Editing a nanobody against a Streptococcus suis regulatory protein

The target is a regulatory protein from Streptococcus suis, with the sequence: MNHLIVREHNSLFKIMFQDIFYISTDQENPRILNIITSDHVYRKYGSLKDIEIEAFLTFTRCHRKFLVNLEKVLSIDKQNRKLIFKNKNIRSIECSRRNFKKVEQIWDSI

The starting nanobody, numbered sequentially along its chain, is: QVQLVESGGGLVQAGGSLTLSCVASGRTSSITRMGWFRQAPGKEREFVAAIILVIGITNYADSVKGRFTISRDDAKNTVYLQMNSLKPEETAVYYCAARASIYVGGPRVAVIYWGQGTQVTVSS

The predicted pose of the binder on its target:
């Protein structure tokens, strides 16, 4: 599997993993995932754990609420443990303390 | 580019074991993760196991955890899948995949390369 299928209104969208910056749990509904791309935020029911397993070639868990595509990260703010994306319109996300070393090691190897 | 060649598939009885191999060639230094997927007839391709090469972290589909083991031999550019206690429902074509980070005349991009697959048949 190299994509997610998302239904919005009466349309199905095939969203390639390589086009996703990060995936987050929704603050209001924890059963909903927000899928952040360069031009749209898609929403689908799902679990970060399931995507983390199924898309392990693409995403890295950086926080209990975030899966990130580290190829999309421009820089890492080490003081605040933030990942800053290559697209300025994509909001930076925080890494948890327990995940930060792993994230840095993977990102540095890219 | 990167080429992936799987081997080790075949016919095995339920409860048996097989080891799959995947040899990578070409621009192998660009590969950051490797893994195994499988596709049964009439089903979508599904994740089995993968490894992040720089740090050796592995992950497995829940259905194979404890029975399958992914490992690597960096000197041979080879990744293995040891499959134990095989079940008939694990009959599928098994594909090797590699994620590489490459330049294509601009920003770096990630590309996933696929092997041609190897058939695993588990008889009851």
């Amino acid at each position: 599997m190299n994509h997610l299928i998302v239904r919005e209104h009466n349309s199905l969208f095939k969203i390639m993993f390589q086009d996703i910056f990060y995936i987050s749990t929704d603050q209001e509904n924890p059963r909903i995932l927000n899928i952040i791309t360069s031009d749209h935020v898609y929403r689908k029911y799902g679990s970060l754990k399931d995507i983390e397993i199924e898309a392990f070639l693409t995403f890295t868990r950086c926080h209990r609420k975030f899966l990130v595509n580290l190829e999309k990260v421009l820089s890492i703010d080490k003081q605040n443990r933030k990942l800053i994306f290559k697209n300025k319109n994509i909001r930076s996300i925080e890494c948890s303390r327990r995940n930060f070393k792993k994230v840095e090691q993977i990102w540095d190897s890219i | 580019q990167v080429q992936l060649v799987e081997s080790g598939g075949g016919l095995v009885q339920a409860g048996g074991s097989l080891t799959l191999s995947c040899v990578a060639s070409g621009r192998t230094s660009s590969i950051t993760r490797m893994g195994w997927f499988r596709q049964a007839p009439g089903k979508e391709r599904e994740f089995v196991a993968a490894i992040i090469l720089v740090i050796g972290i592995t992950n497995y589909a829940d259905s194979v955890k404890g029975r399958f083991t992914i490992s690597r031999d960096d000197a041979k550019n080879t990744v293995y899948l040891q499959m134990n206690s095989l079940k008939p429902e694990e009959t599928a074509v098994y594909y090797c995949a590699a994620r590489a980070s490459i330049y294509v005349g601009g920003p770096r991009v990630a590309v996933i390369y696929w092997g041609q697959g190897t058939q695993v048949t588990v008889s009851s």

All structures and changes in binding described here come from computer prediction, and none was measured at the bench.

Step 1. R33T makes the modelled interaction far weaker. The binder's Arg33, in CDR1, hydrogen-bonds to the backbone of the target's Phe56 and Phe59, also bonds to Thr60, and lies against Leu57. With threonine there, the model cannot place the binder reliably. A short side chain probably cannot reach this target loop or replace arginine's spread of hydrogen-bond donors.

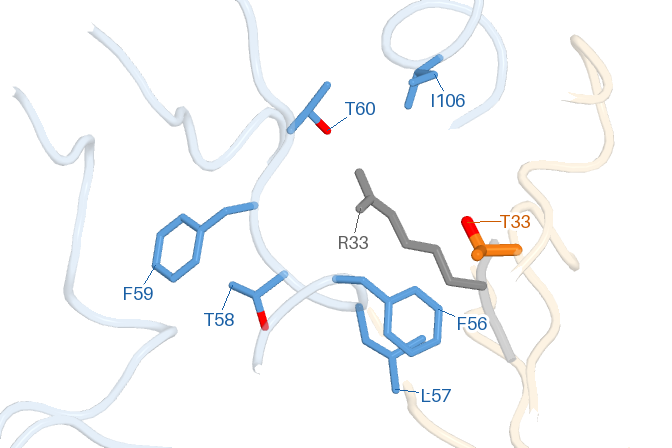
R33T beside target residues Phe56 to Thr60, with the old side chain in gray, the new one in orange and the target's residues in blue. These views use one predicted model apiece and draw its polar contacts as dashes; the text follows the consensus of the predictions, so the two can differ.

Step 2. I55V raises the predicted affinity. This CDR2 position rests against the target's helical Gln105 and Ile106, and valine keeps those contacts with one carbon fewer. Elsewhere, the binder's Lys65 comes near the target's Lys49, a like-charge pairing unlikely to help. The smaller side chain may fit the helix more comfortably, though the contacts do not show why. This design becomes the running best.

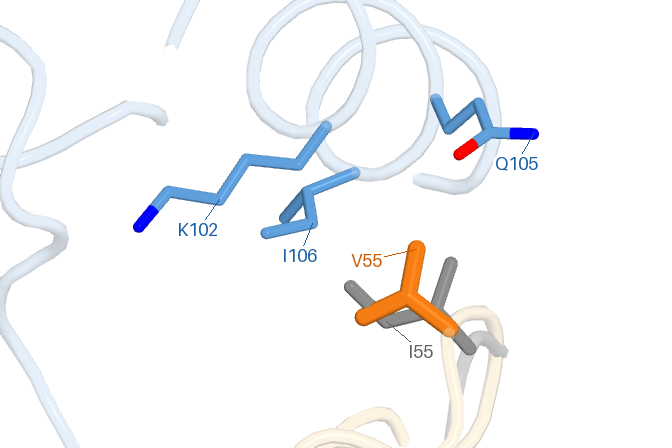
I55V with target residues Lys102, Gln105 and Ile106.

Step 3. I102V leaves the ranking about where it was. Neither isoleucine nor valine at this CDR3 position stays in contact with the target, so the trim probably has little to act on. The running best keeps isoleucine.

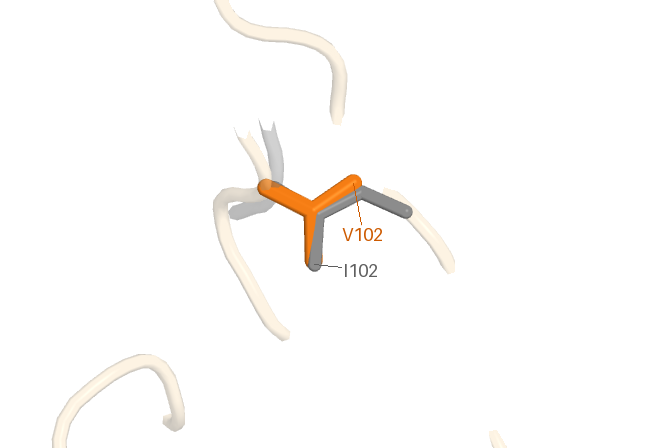
I102V, with no target residue near enough to be drawn.

Step 4. R33S has a large negative predicted effect. The hydrogen bonds from the binder's Arg33 to the target's Phe56, Phe59 and Thr60 are gone, and no dependable binding arrangement emerges. Serine lacks threonine's branch and fares just as poorly, which suggests that the missing arginine is the problem in both cases.

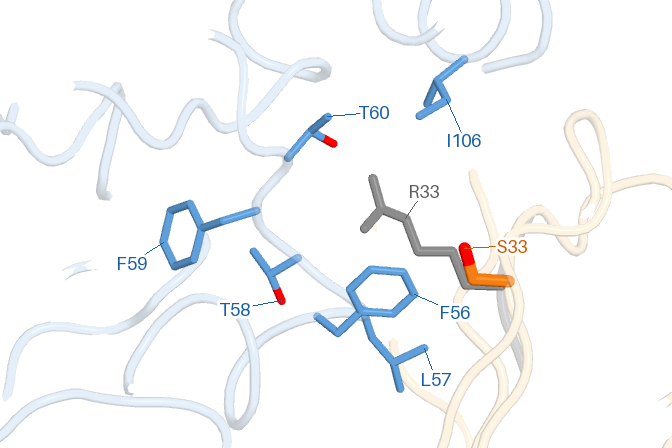
R33S with target residues Phe56 to Thr60 and Ile106.

Step 5. R99L+S101Q ranks far below the running best. In CDR3, Arg99 hydrogen-bonds to the target's Thr58 and the backbone of Leu57, and forms a salt bridge with Glu71. Leucine can make none of these polar contacts and only grazes Leu57. Glutamine at binder position 101 preserves serine's hydrogen bond to Glu71. Losing the arginine is the likelier cause, but the paired edits cannot be separated.

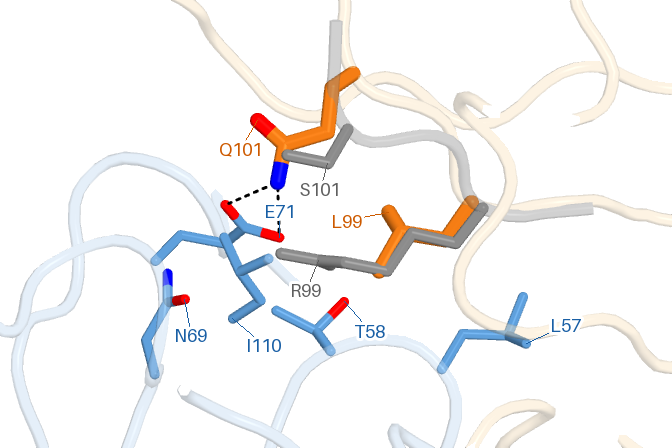
R99L+S101Q with target residues including Leu57, Thr58 and Glu71.

Step 6. With A110P, predicted affinity falls sharply. The binder's Ala110, in CDR3, sits against the target's Glu71, and proline does too, so the contacts do not explain the fall. Proline restricts the backbone and removes its amide hydrogen, which may disturb the shape of the loop.

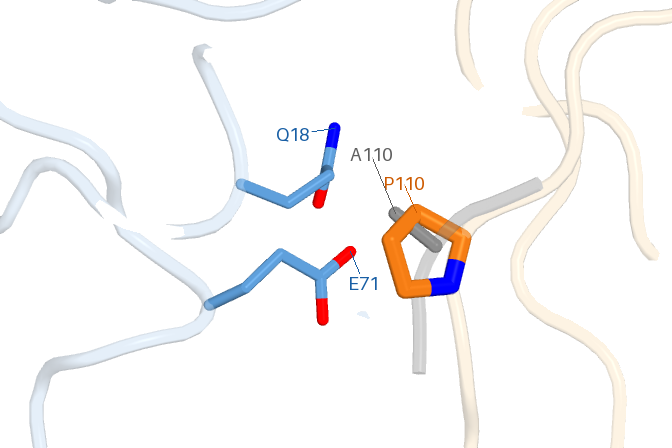
A110P with target residues Gln18 and Glu71.

Step 7. G35R ranks much lower. Gly35, at the end of the binder's CDR1, makes only glancing contact with the target's Leu57, and the arginine variant has no well-defined position on the target. Glycine probably leaves room for that leucine, and a long, charged side chain would crowd the space.

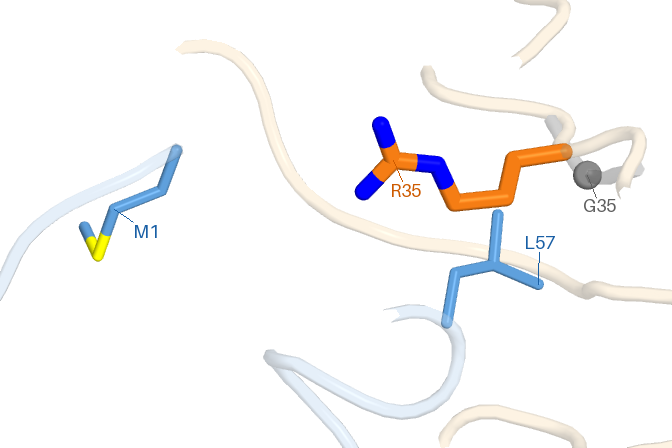
G35R with target residues Met1 and Leu57.

Step 8. I57E makes the modelled interaction much stronger. Isoleucine at this CDR2 position simply leans on the target's Lys102, whereas glutamate forms a salt bridge with it and also lies against Phe56. The binder's Asn59 gains contact with the target's Ile53. Charge pairing plausibly outweighs the apparent costs: the glutamate is near the target's Glu52, and the binder's Arg99 loses its salt bridge to Glu71. The running best now carries I55V+I57E.

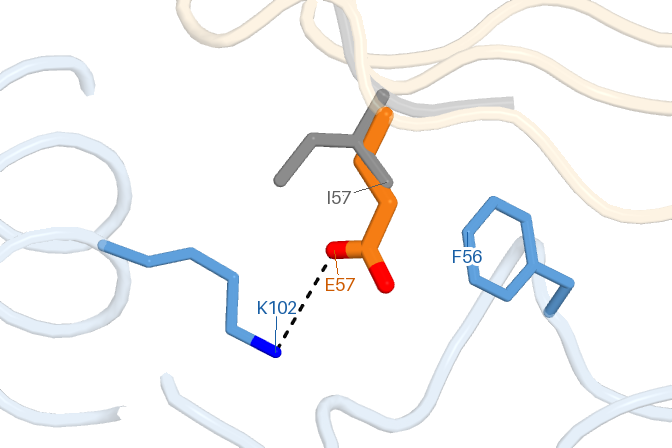
I57E with target residues Phe56 and Lys102.

Step 9. For E57Y+R108I, the predicted effect is strongly negative. Tyrosine removes the charge that pairs with the target's Lys102, while isoleucine replaces a CDR3 arginine that rests on the target's Ile110. The model no longer settles on a trustworthy complex. The lost salt bridge is a reasonable suspect, though tyrosine's bulk or the second edit could also be responsible.

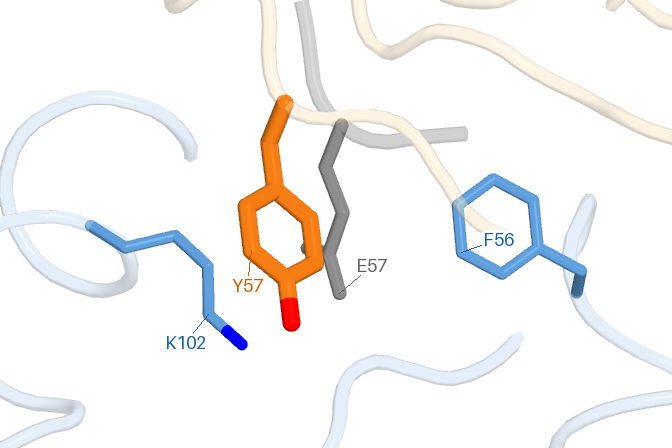
E57Y with target residues Phe56 and Lys102.

Step 10. E57L lowers the predicted affinity. Leucine still touches the target's Phe56 but gives up the salt bridge to Lys102. It also removes the like-charge pairing with the target's Glu52, and the binder's Lys65 is no longer close to Lys49, yet neither relief compensates. With both isoleucine and leucine ranking below glutamate, the negative charge appears to be what this position contributes, and Glu57 stays.

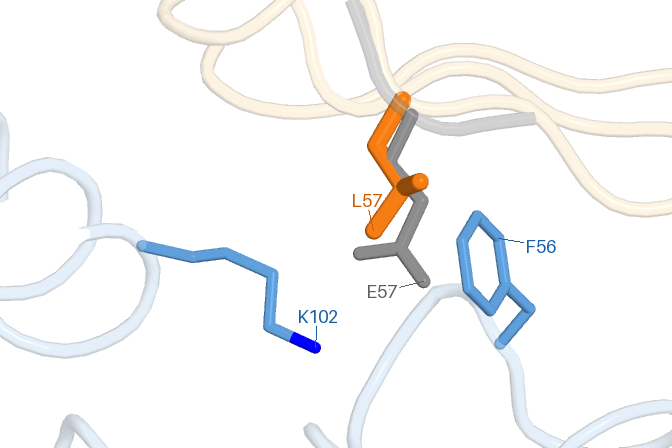
E57L with target residues Phe56 and Lys102.

Step 11. T32S+S101R ranks higher. In CDR3, arginine trades serine's hydrogen bond with the target's Glu71 for one to the backbone of Ser109, and lies along Ile110, the last residue of the target sequence. In CDR1, Ser32 brushes that same isoleucine, where threonine had no lasting contact. The binder's Ile112 also comes to rest on the target's Leu57. The wider contact may explain the gain, but neither edit can be credited alone. Both join the running best.

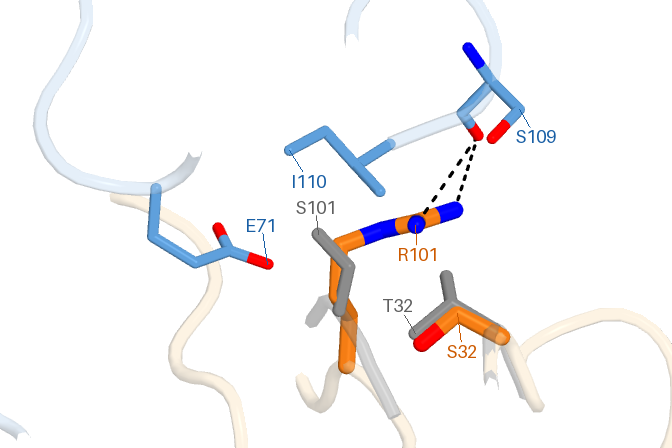
T32S+S101R with target residues Glu71, Ser109 and Ile110.

Step 12. A50G makes little difference to the predicted affinity. The methyl group of Ala50, in CDR2, sits against the target's Phe56, which glycine hardly reaches. The binder's Phe47, Glu57 and Asn59 also lose contact with the target's Glu54, Phe56 and Ile53, respectively. These contacts seem dispensable here, but removing them brings no gain, and alanine remains.

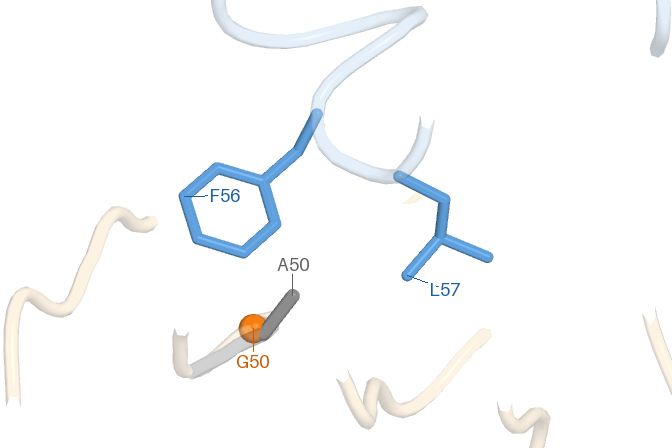
A50G with target residues Phe56 and Leu57.

Step 13. A97F+R99L weakens the modelled interaction greatly. Ala97, at the base of CDR3, only just reaches the target's Leu57, and Arg99 lies against Thr58 and hydrogen-bonds to it. With both replaced, the binder's placement becomes uncertain. Phenylalanine may crowd Leu57, and leucine cannot supply the hydrogen bond. Both designs containing R99L have fared badly, although each carries another edit that could share the blame.

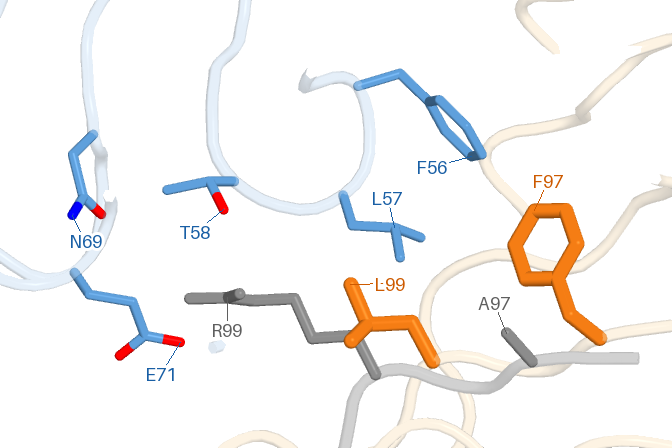
A97F+R99L with target residues including Phe56, Leu57 and Thr58.

Step 14. Predicted affinity is far lower with R33Q. Glutamine keeps contact with the target's Leu57 but makes none of arginine's hydrogen bonds to Phe56, Phe59 and Thr60. The binder's Phe47, Glu57 and Asn59 lose packing too. Its Arg99 picks up contact with the target's Leu57 and a salt bridge to Glu71, without rescuing the design. Taken with threonine and serine, this suggests that polarity is insufficient and that the site needs arginine's reach and guanidinium group.

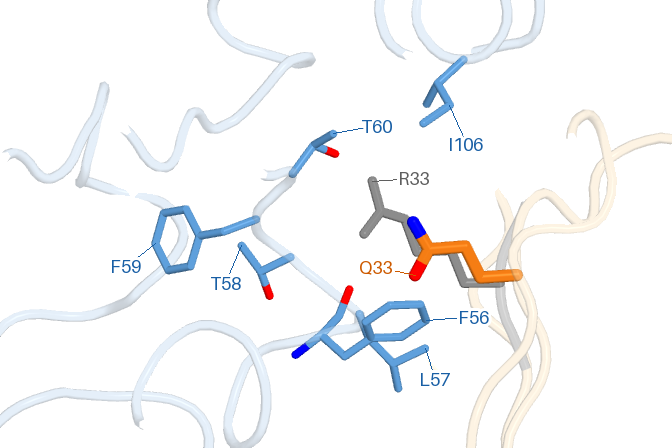
R33Q with target residues Phe56 to Thr60 and Ile106.

Step 15. I52M+V55Q drops a long way in the ranking. In CDR2, Ile52 contacts the target's Phe56 and Ile106, while Val55 now sits against Lys102, Gln105 and Ile106. The edited binder finds no convincing place on the target. Longer, more flexible side chains, one of them polar, may suit this patch less well than compact hydrophobic ones, but either edit could account for the loss.

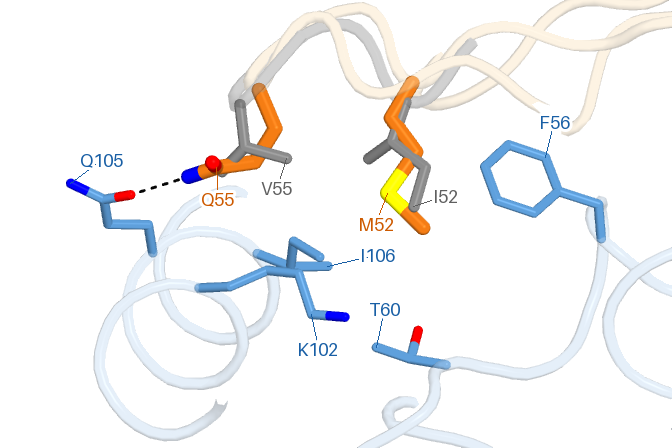
I52M+V55Q with target residues including Phe56, Lys102, Gln105 and Ile106.

Step 16. N59V gives a much weaker modelled interaction. Valine at this CDR2 position touches the target's Ile53 and Phe56, just as asparagine does, so the contacts offer no explanation. One possibility is that a side chain branching right next to the backbone fits awkwardly here, even though its neighbours are hydrophobic.

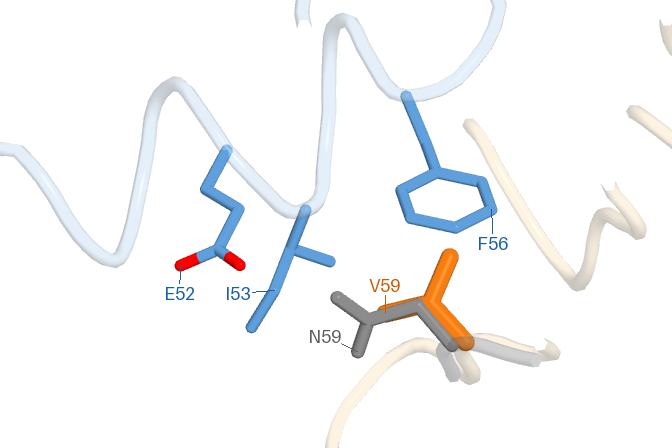
N59V with target residues Glu52, Ile53 and Phe56.

Step 17. N59Q+R101Y ranks about level with the running best. Glutamine preserves the contacts with the target's Ile53 and Phe56. Tyrosine gives up arginine's bond to the backbone of the target's Ser109, stays against Ile110, and both touches and hydrogen-bonds to Glu71. The binder's Arg108 adds a salt bridge to Glu71 and contact with Ile110. The edits could each be neutral or could offset one another, and neither is carried forward.

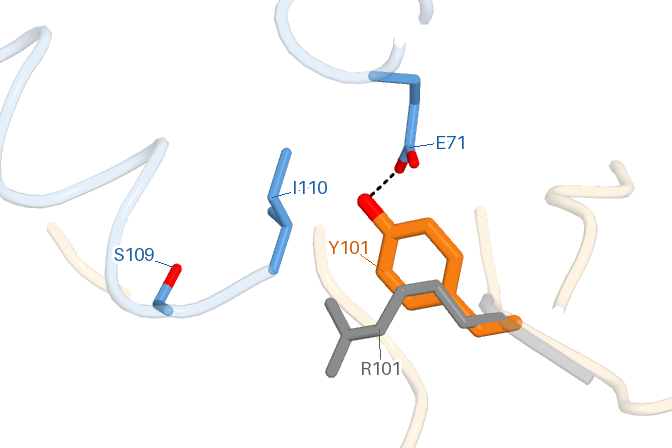
R101Y with target residues Glu71, Ser109 and Ile110.

Step 18. The predicted effect of N59G is roughly neutral. Glycine loses contact with the target's Ile53 and only skims Phe56, so asparagine's packing seems to add little. This also suggests that valine's penalty comes from what it introduces, since removing the side chain altogether is tolerated. The running best keeps Asn59.

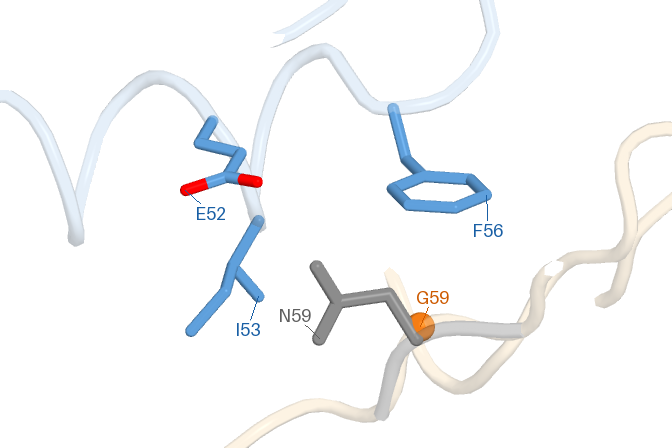
N59G with target residues Glu52, Ile53 and Phe56.

Step 19. R101N leaves the modelled interaction essentially unchanged. Asparagine drops arginine's contacts with the target's Ser109 and Ile110 and hydrogen-bonds to Glu71, as the original serine did. Binder position 101 therefore seems able to use either set of partners, which cautions against attributing the gain in step 11 to arginine's contacts alone. Arg101 is retained.

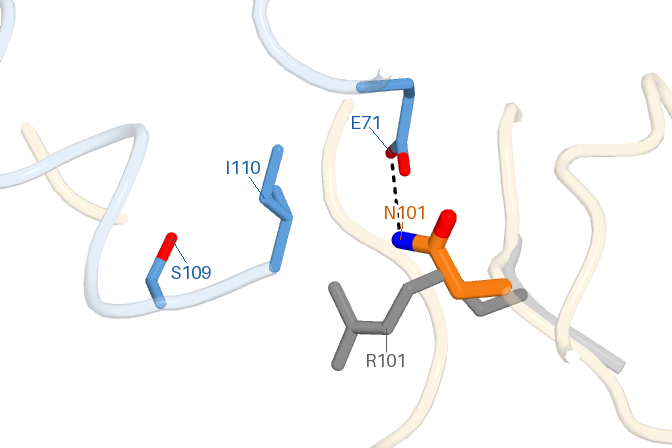
R101N with target residues Glu71, Ser109 and Ile110.

The best design overall is the one from step 11, carrying T32S+I55V+I57E+S101R. It ranks far above the starting nanobody, and its interface is predicted with confidence.

Its sequence is: QVQLVESGGGLVQAGGSLTLSCVASGRTSSISRMGWFRQAPGKEREFVAAIILVVGETNYADSVKGRFTISRDDAKNTVYLQMNSLKPEETAVYYCAARARIYVGGPRVAVIYWGQGTQVTVSS

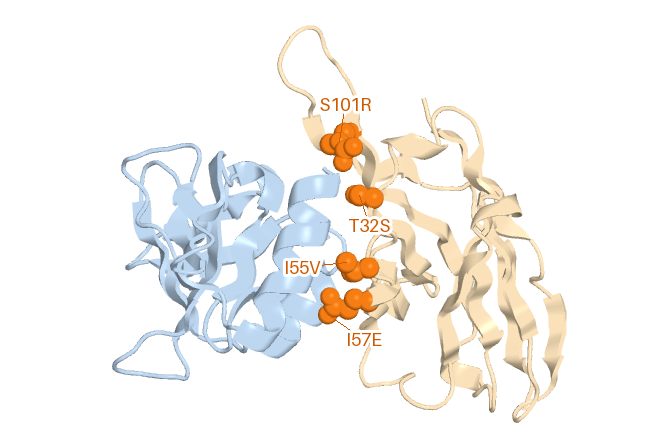
The whole final complex, with the target in pale blue, the binder in pale orange and the side chains that differ from the start as orange spheres.

The predictions favor a binder that grips the target's stretch from Phe56 to Thr60 with hydrogen bonds. Arginine at binder position 33 is the clearest requirement, since threonine, serine and glutamine all rank far lower. Arg99, which bonds to the target's Thr58, also looks worth keeping, although it is only ever replaced alongside another edit.

Around these bonds, the modelled interface relies on hydrophobic packing. The binder's Phe37 and Ile112 meet the target's Leu57, and its Phe47, Ala50 and Ile52 meet Phe56. Small residues appear to suit binder positions 35 and, less certainly, 97, both close to the target's Leu57. Along the target helix bearing Ile106, the predictions favor compact hydrophobic side chains at binder positions 52, 54 and 55, with direct evidence for valine over isoleucine at 55. The target's Lys102 is best met by a negative charge, and glutamate at binder position 57 gives the largest single predicted gain.

The binder has more freedom elsewhere. Ser32 and Arg101 are favored as a pair, but position 101 also accepts asparagine, position 102 accepts valine, and positions 50 and 59 each tolerate glycine. The predictions argue against replacing Arg33, putting a hydrophobic residue in place of Glu57, filling the space beside the target's Leu57 with bulky side chains, and introducing valine at binder position 59 or proline at 110.